# A minibinder for a YkoF domain protein

Our target is the thiamin/hydroxymethyl pyrimidine-binding YkoF putative domain-containing protein from Moorellaceae.

Target sequence: MMLACQLSLYPLGTAAYTPVIKEAVAALEQSGVEVEVNAMSTIIRGEEEAIWRAARQLFRVAADRGEAVLIMTVSNRCGCKVATG

Starting minibinder: SSPEIRAILDEIARLQDELIAAAGKDDERVFDLTQQIANAIYRLGKLAPFDGETIRRIEQLLDIMAEHRISPGLYEYLKMVLAAGQ

Predicted complex (target, then binder):
Amino acid sequence: MMLACQLSLYPLGTAAYTPVIKEAVAALEQSGVEVEVNAMSTIIRGEEEAIWRAARQLFRVAADRGEAVLIMTVSNRCGCKVATG
Amino acid sequence: SSPEIRAILDEIARLQDELIAAAGKDDERVFDLTQQIANAIYRLGKLAPFDGETIRRIEQLLDIMAEHRISPGLYEYLKMVLAAGQ
């Protein structure tokens, strides 16, 4: 089953959130899912199990360093996106 | 209340103005501002339970993000903060 997931990550309690976010995005890019980063959010698309693994890893990158919030929206309507690959 | 809380509330007011100015013009700036706002709210919560002024500031941020259709992640986080009583 193909999913689309909107992700927003907030490393908390640190002014140095940029390195944490960069590492988390790098982990997403290596996870085998499609990744789109924009001003509104990060969108990932792919096979269901790959999406859950990628989202879990994204959160763990921040959570291993301190407190964090991850906001997720998940849909199996990912085929509605224009120019899906 | 405390000078520390006042300083953070003033910081949030400045970040809000910068967010409005960057919206639709500088995506990278908007992203960075949302991180700074999230962390400012976190710091307020570590100092004391949210008072009425802080809640009104958060509500104002929610209205601005909805109006400009920006920062859906921060919007949902701040709604959760209000609902949880943080």

Every structure and binding outcome we discuss is computed rather than measured.

## G73N

We begin with G73N, in the binder's fourth helix, and computed binding goes down sharply. Glycine only grazes the target's strand residues S8, Y10 and I71. Asparagine hydrogen-bonds to S8 and packs against S8 and I71, but the binder's P72 and E76 lose their packing. The side chain probably pushes the helix off the sheet, so the starting design remains the current lead.

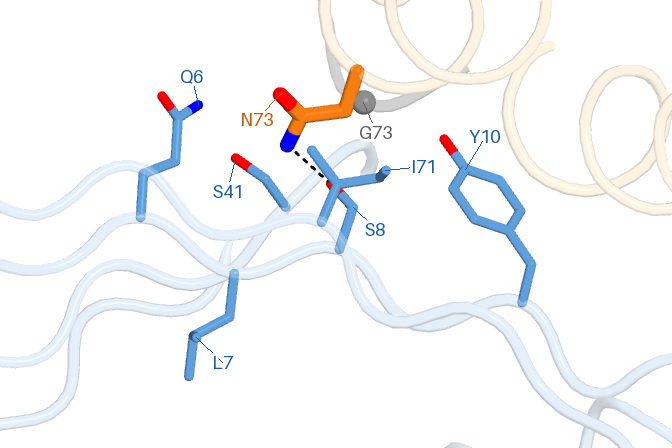
G73N beside target S8, Y10 and I71, with the old side chain in gray, the new one in orange and target residues in blue. The close-ups each come from a single predicted structure, whose polar contacts are dashed; the text goes by what most predictions agree on, which may be fewer bonds.

## D17S

Next is D17S, in the first helix, which ranks about level with the current lead. Neither side chain makes steady contact with the target, so losing this charge seems to matter little. The binder's S71 picks up a hydrogen bond to target Y10, but we leave the swap aside.

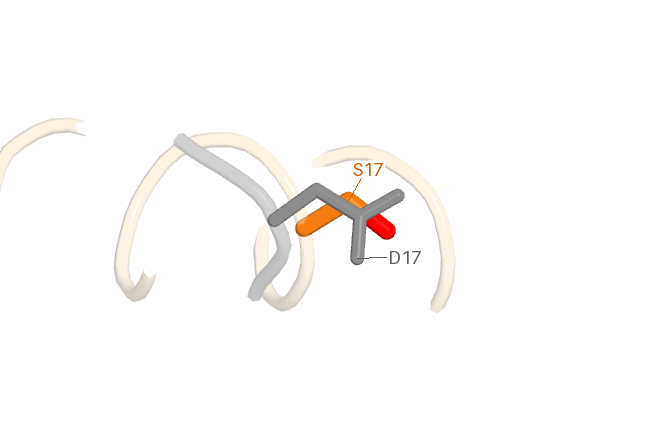
D17S, with no target residue near enough to draw.

## Y42L

With Y42L, in the second helix, predicted affinity decreases steeply. The tyrosine lies against the target's loop residues L12 and G13, and both packs against and hydrogen-bonds to E67. Leucine has neither the flat ring nor the hydroxyl, which may be why the model can no longer place the binder reliably.

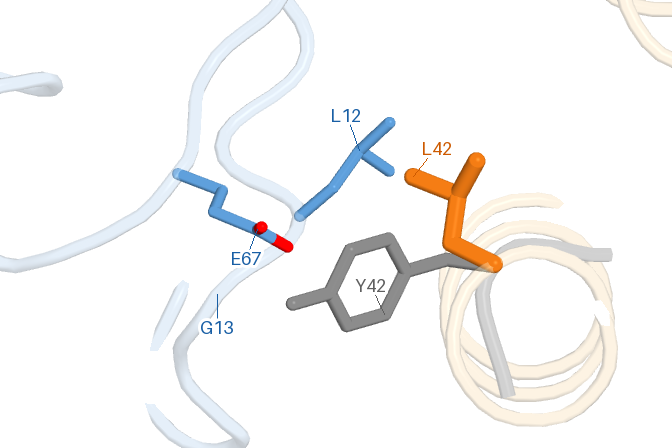
Y42L with target L12, G13 and E67.

## Q35Y, Y42F, R69L and E76Q

Now take Q35Y, Y42F, R69L and E76Q together. This mutant comes out far behind in the prediction, with no dependable binding arrangement.

In the current lead, Q35 on the second helix hydrogen-bonds to the backbone of target L9 amid Y10, Y17 and I21, where a tyrosine may not fit. Phenylalanine at 42 lacks the hydroxyl for target E67. The binder's loop residue R69 only brushes target M40, while its E76 rests on target I71. We cannot divide the blame among these swaps.

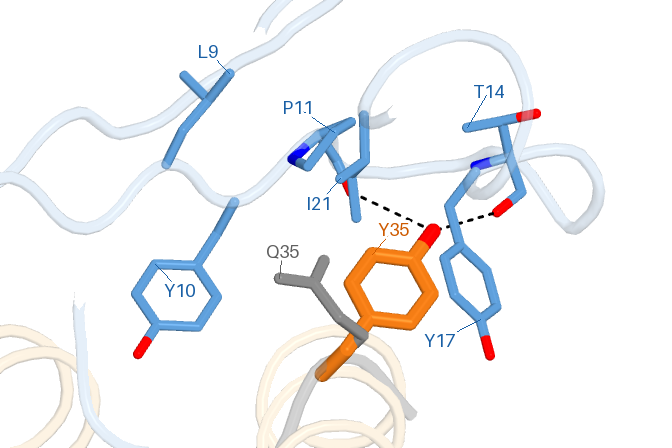
Q35Y with target L9, Y10, P11, Y17 and I21.

## F31M, Q35F, Y42H and L74E

The mutant combining F31M, Q35F, Y42H and L74E ranks far lower, and its placement is again uncertain. It removes the F31 ring from target I21, takes away the amide that bonds to target L9, and shortens the side chain reaching toward target E67. Binder L74 bonds to target Y10 through its backbone, which glutamate could also do, though it would bring a charge near that ring. Any of these could contribute.

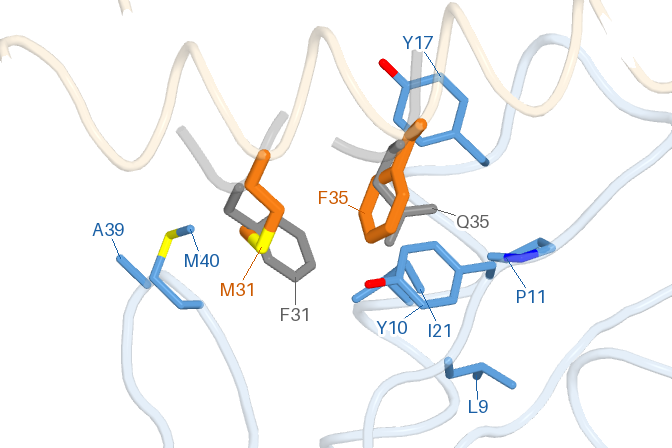
Q35F and F31M with target L9, Y10, Y17, I21 and M40.

## Q16M, L33A, N39Q and P72E

When we make Q16M, L33A, N39Q and P72E, predicted affinity increases. Positions 16 and 33 have no steady target contact before or after. On the second helix, N39 hydrogen-bonds to the backbone of target P11 and G13; the longer glutamine bonds to P11 and T14 instead, still packing on L12. On the fourth helix, position 72 trades proline's packing against target M40 for a hydrogen bond to target Q6.

The binder's V30 also settles against target A39 and M40, and its F31 against Y17. No swap can claim the credit alone, and all four go forward in the current lead.

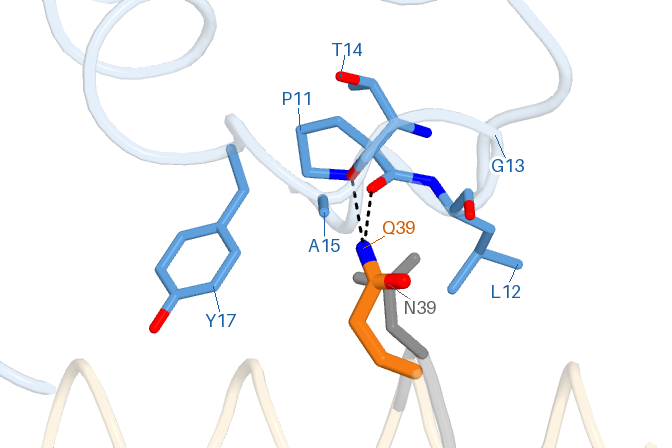
N39Q with target P11, L12, G13 and T14.

## A38F

A38F, in the second helix, sends computed binding down a long way. The alanine sits against target Y10. Phenylalanine keeps that contact and reaches target V69, but the binder's Q36 loses its hold on target Y17, and V30 leaves target A39. The likely reading is that the ring is too large and shifts the helix.

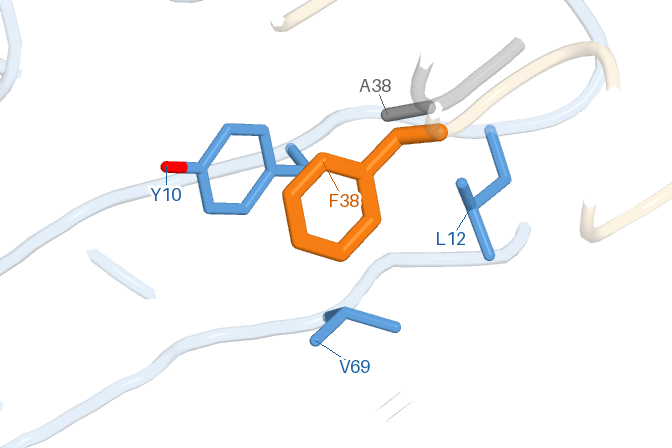
A38F with target Y10, L12 and V69.

## E72Y

The single swap E72Y comes out ahead in the prediction. Glutamate's hydrogen bond to target Q6 disappears, and tyrosine makes only glancing contact with Q6 and T73, so the local contacts don't explain the gain. Elsewhere, binder L19 meets target M40, F31 reaches target T18, and Q39 adds a bond to the backbone of target G13. The binder may simply be seated better. This mutant becomes the current lead.

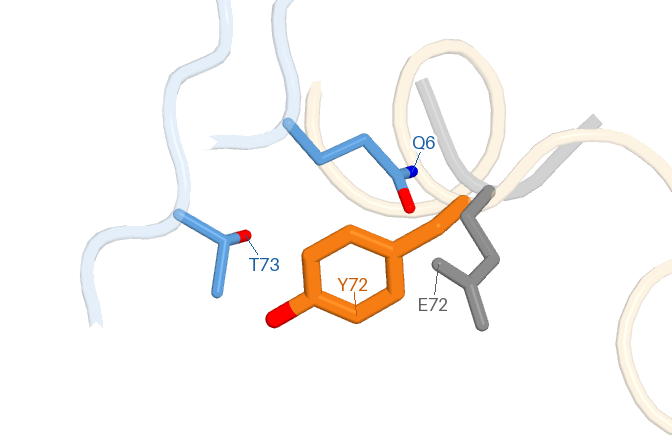
E72Y with target Q6 and T73.

## L62R

For L62R, in the third helix, predicted affinity is essentially unchanged. Neither leucine nor arginine holds any contact with the target, which probably explains why such a big change in chemistry passes unnoticed. We keep the leucine.

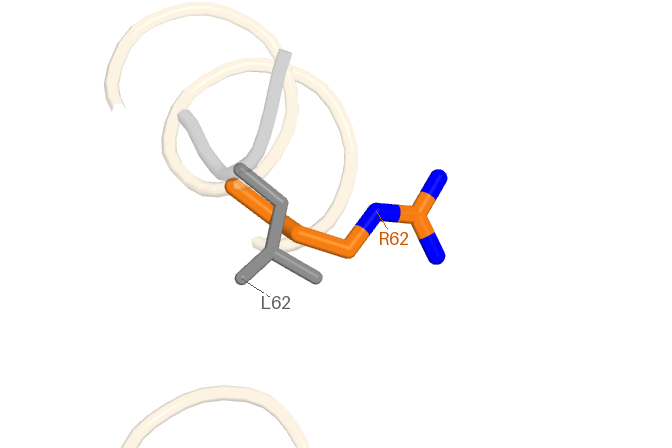
L62R, with no target residue within drawing range.

## F31M

Here is F31M on its own, and it ranks lower than the current lead. Phenylalanine covers Y17, T18 and I21 on the target's helix, whereas methionine packs against target A39 instead. Farther along, the binder's Q39 and Y42 lose part of their grip on the target's L12–G13 loop. A broad, rigid ring seems to suit that helical surface better than a flexible chain, so F31 stays.

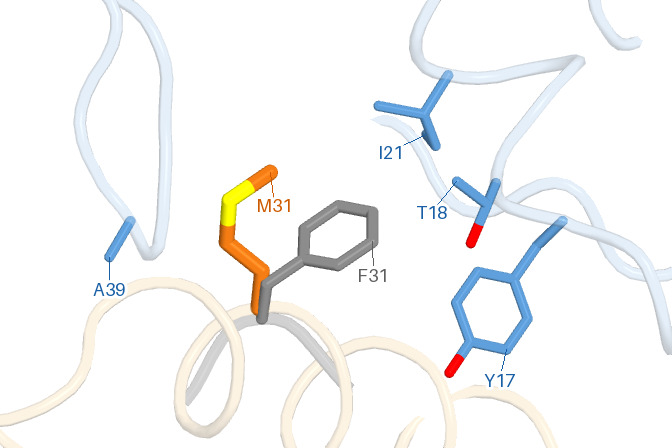
F31M with target Y17, T18, I21 and A39.

## V30L, D32V and Q35F

Put V30L, D32V and Q35F together on the second helix, and computed binding drops heavily, leaving no trustworthy model of the complex. Leucine adds bulk where V30 fits against target A39 and M40. The other swaps remove side chains that hydrogen-bond to target Y17 and to the L9 backbone. Greasy replacements may leave those polar groups without partners, though we cannot separate the effects.

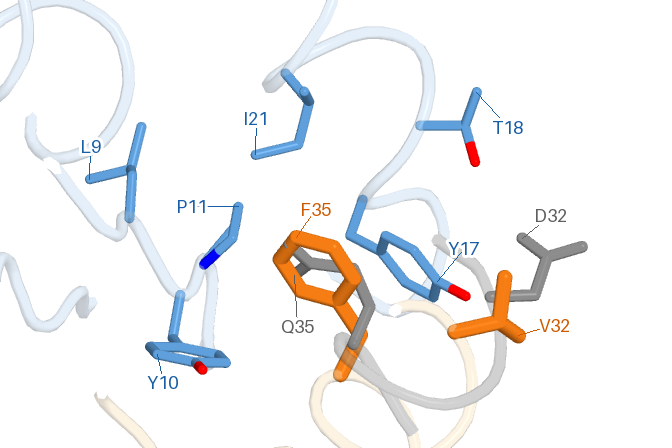
Q35F and D32V with target L9, Y10, Y17 and I21.

## V30I, Q35W, Q39I and Y42D

The set V30I, Q35W, Q39I and Y42D lands far behind in the prediction, and the binder finds no convincing position. Isoleucine enlarges the residue next to target M40. Tryptophan at 35 and isoleucine at 39 remove the amides that bond to the target's backbone. Aspartate at 42 replaces a hydrogen-bond donor with a negative charge near target E67. Each is a plausible cost, but none is isolated here.

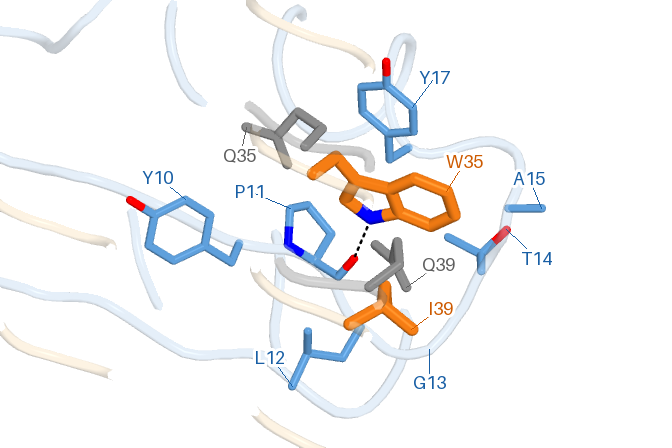
Q35W and Q39I with target Y10, P11, L12, T14 and Y17.

## L19M, T34S and G73A

With L19M, T34S and G73A, predicted affinity decreases. Binder L19 and T34 both pack against target M40, and neither replacement does; the serine merely skims target Y10. Alanine at 73 gains packing on target Y10 and I71, while binder F31 slips off target Y17 and T18. Lost cover around M40, crowding at 73, or both could be responsible, and we keep none of these swaps.

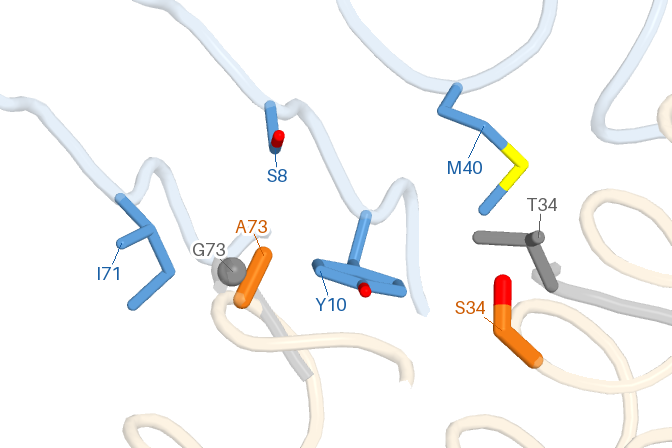
G73A and T34S with target S8, Y10, M40 and I71.

## D27W

D27W, near the start of the second helix, ranks much lower. Aspartate and tryptophan both pack against the target's loop residue A39, so the large ring finds no new partner. Meanwhile, the binder's L19, V30 and F31 lose contact with target M40, A39 and T18, respectively. Tryptophan may be propping open this end of the interface.

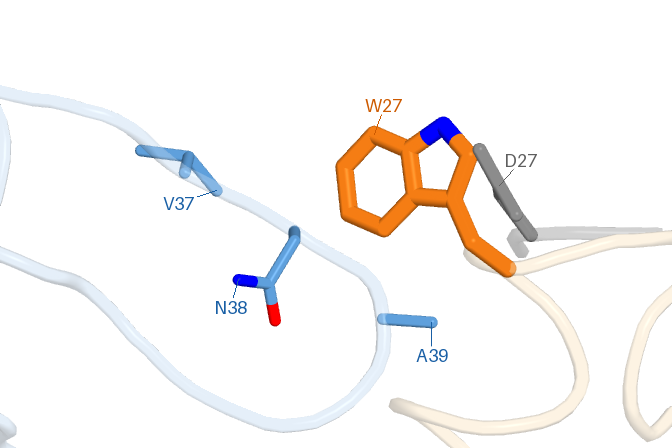
D27W with target V37, N38 and A39.

## F31L, Q36I and G73W

Computed binding goes down severely for F31L, Q36I and G73W, and the model cannot settle on how this mutant docks. Leucine offers the target's helix less surface than F31, while Q36 has only a faint contact with target Y17 to lose. Tryptophan at 73 puts the largest side chain where glycine lies close to the target's sheet. A clash there would fit the G73N result, but that is an inference.

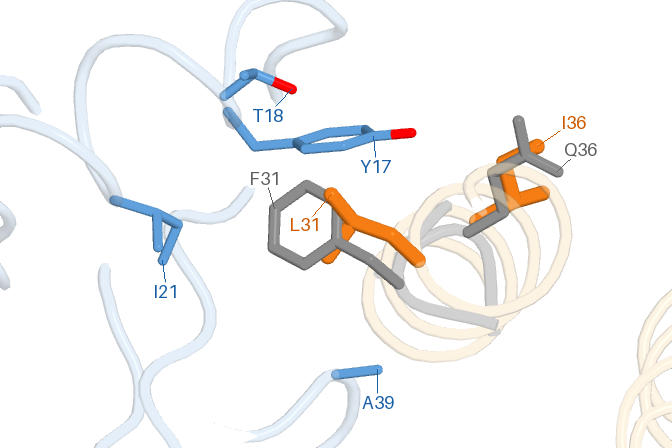
F31L and Q36I, laid onto the earlier design's pose, with target Y17, T18, I21 and A39.

## D17S, E59R and Y72E

The mutant carrying D17S, E59R and Y72E ranks higher and becomes the current lead. Positions 17 and 59, on the first and third helices, make no steady target contact before or after. At 72, the lightly touching tyrosine gives way to a glutamate that hydrogen-bonds to target Q6 and T73.

It is tempting to credit those bonds, but remember that tyrosine beats glutamate in our single-swap comparison, and D17S alone is neutral in the starting design. E59R is never tested alone. The gain belongs to the combination, and the contacts don't fully explain it.

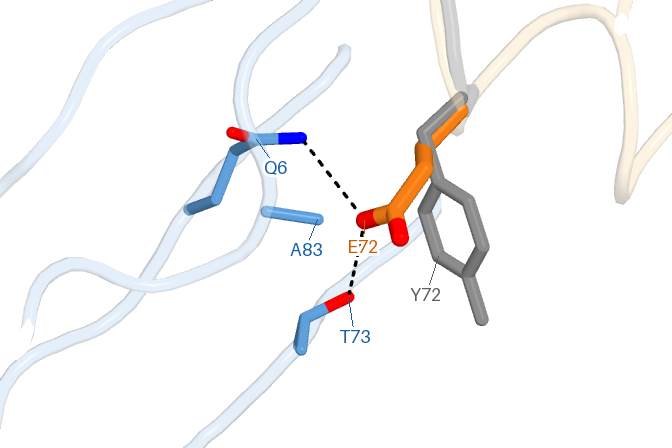
Y72E with target Q6, T73 and A83.

## What this target wants from a binder

That last mutant is our best overall. It carries Q16M, D17S, L33A, N39Q, E59R and P72E, and comes out far ahead of the start in the prediction, with a confidently modelled interface.

Final minibinder: SSPEIRAILDEIARLMSELIAAAGKDDERVFDATQQIAQAIYRLGKLAPFDGETIRRIRQLLDIMAEHRISEGLYEYLKMVLAAGQ

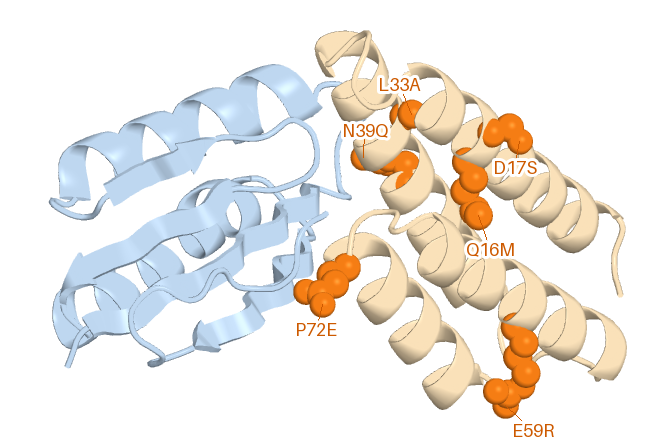
The final complex, with the target in pale blue, the binder in pale orange and side chains that differ from the start as orange spheres.

The binder's second helix carries most of the interface. The predictions favor phenylalanine at 31, against target Y17, T18 and I21, and tyrosine at 42, with its ring on target L12 and its hydroxyl available to E67. Between them, the favored design bonds D32 to target Y17, and glutamines at 35 and 39 to the target's backbone, though those positions are only tested alongside other swaps. Binder L19, V30 and T34 supply modest-sized packing surfaces around target M40.

The fourth helix lies across the target's sheet, with L74 and Y77 against target Y10. Here the predictions favor glycine at 73. Position 72 is more permissive, accepting glutamate or tyrosine depending on context.

What the predictions disfavor is added bulk at 27, 38 and 73, and mutants that replace the second helix's hydrogen-bonding side chains with hydrophobic ones. At 38 and 73, a larger residue gains contacts of its own while the design ranks far lower, so judge each swap by how the whole binder sits.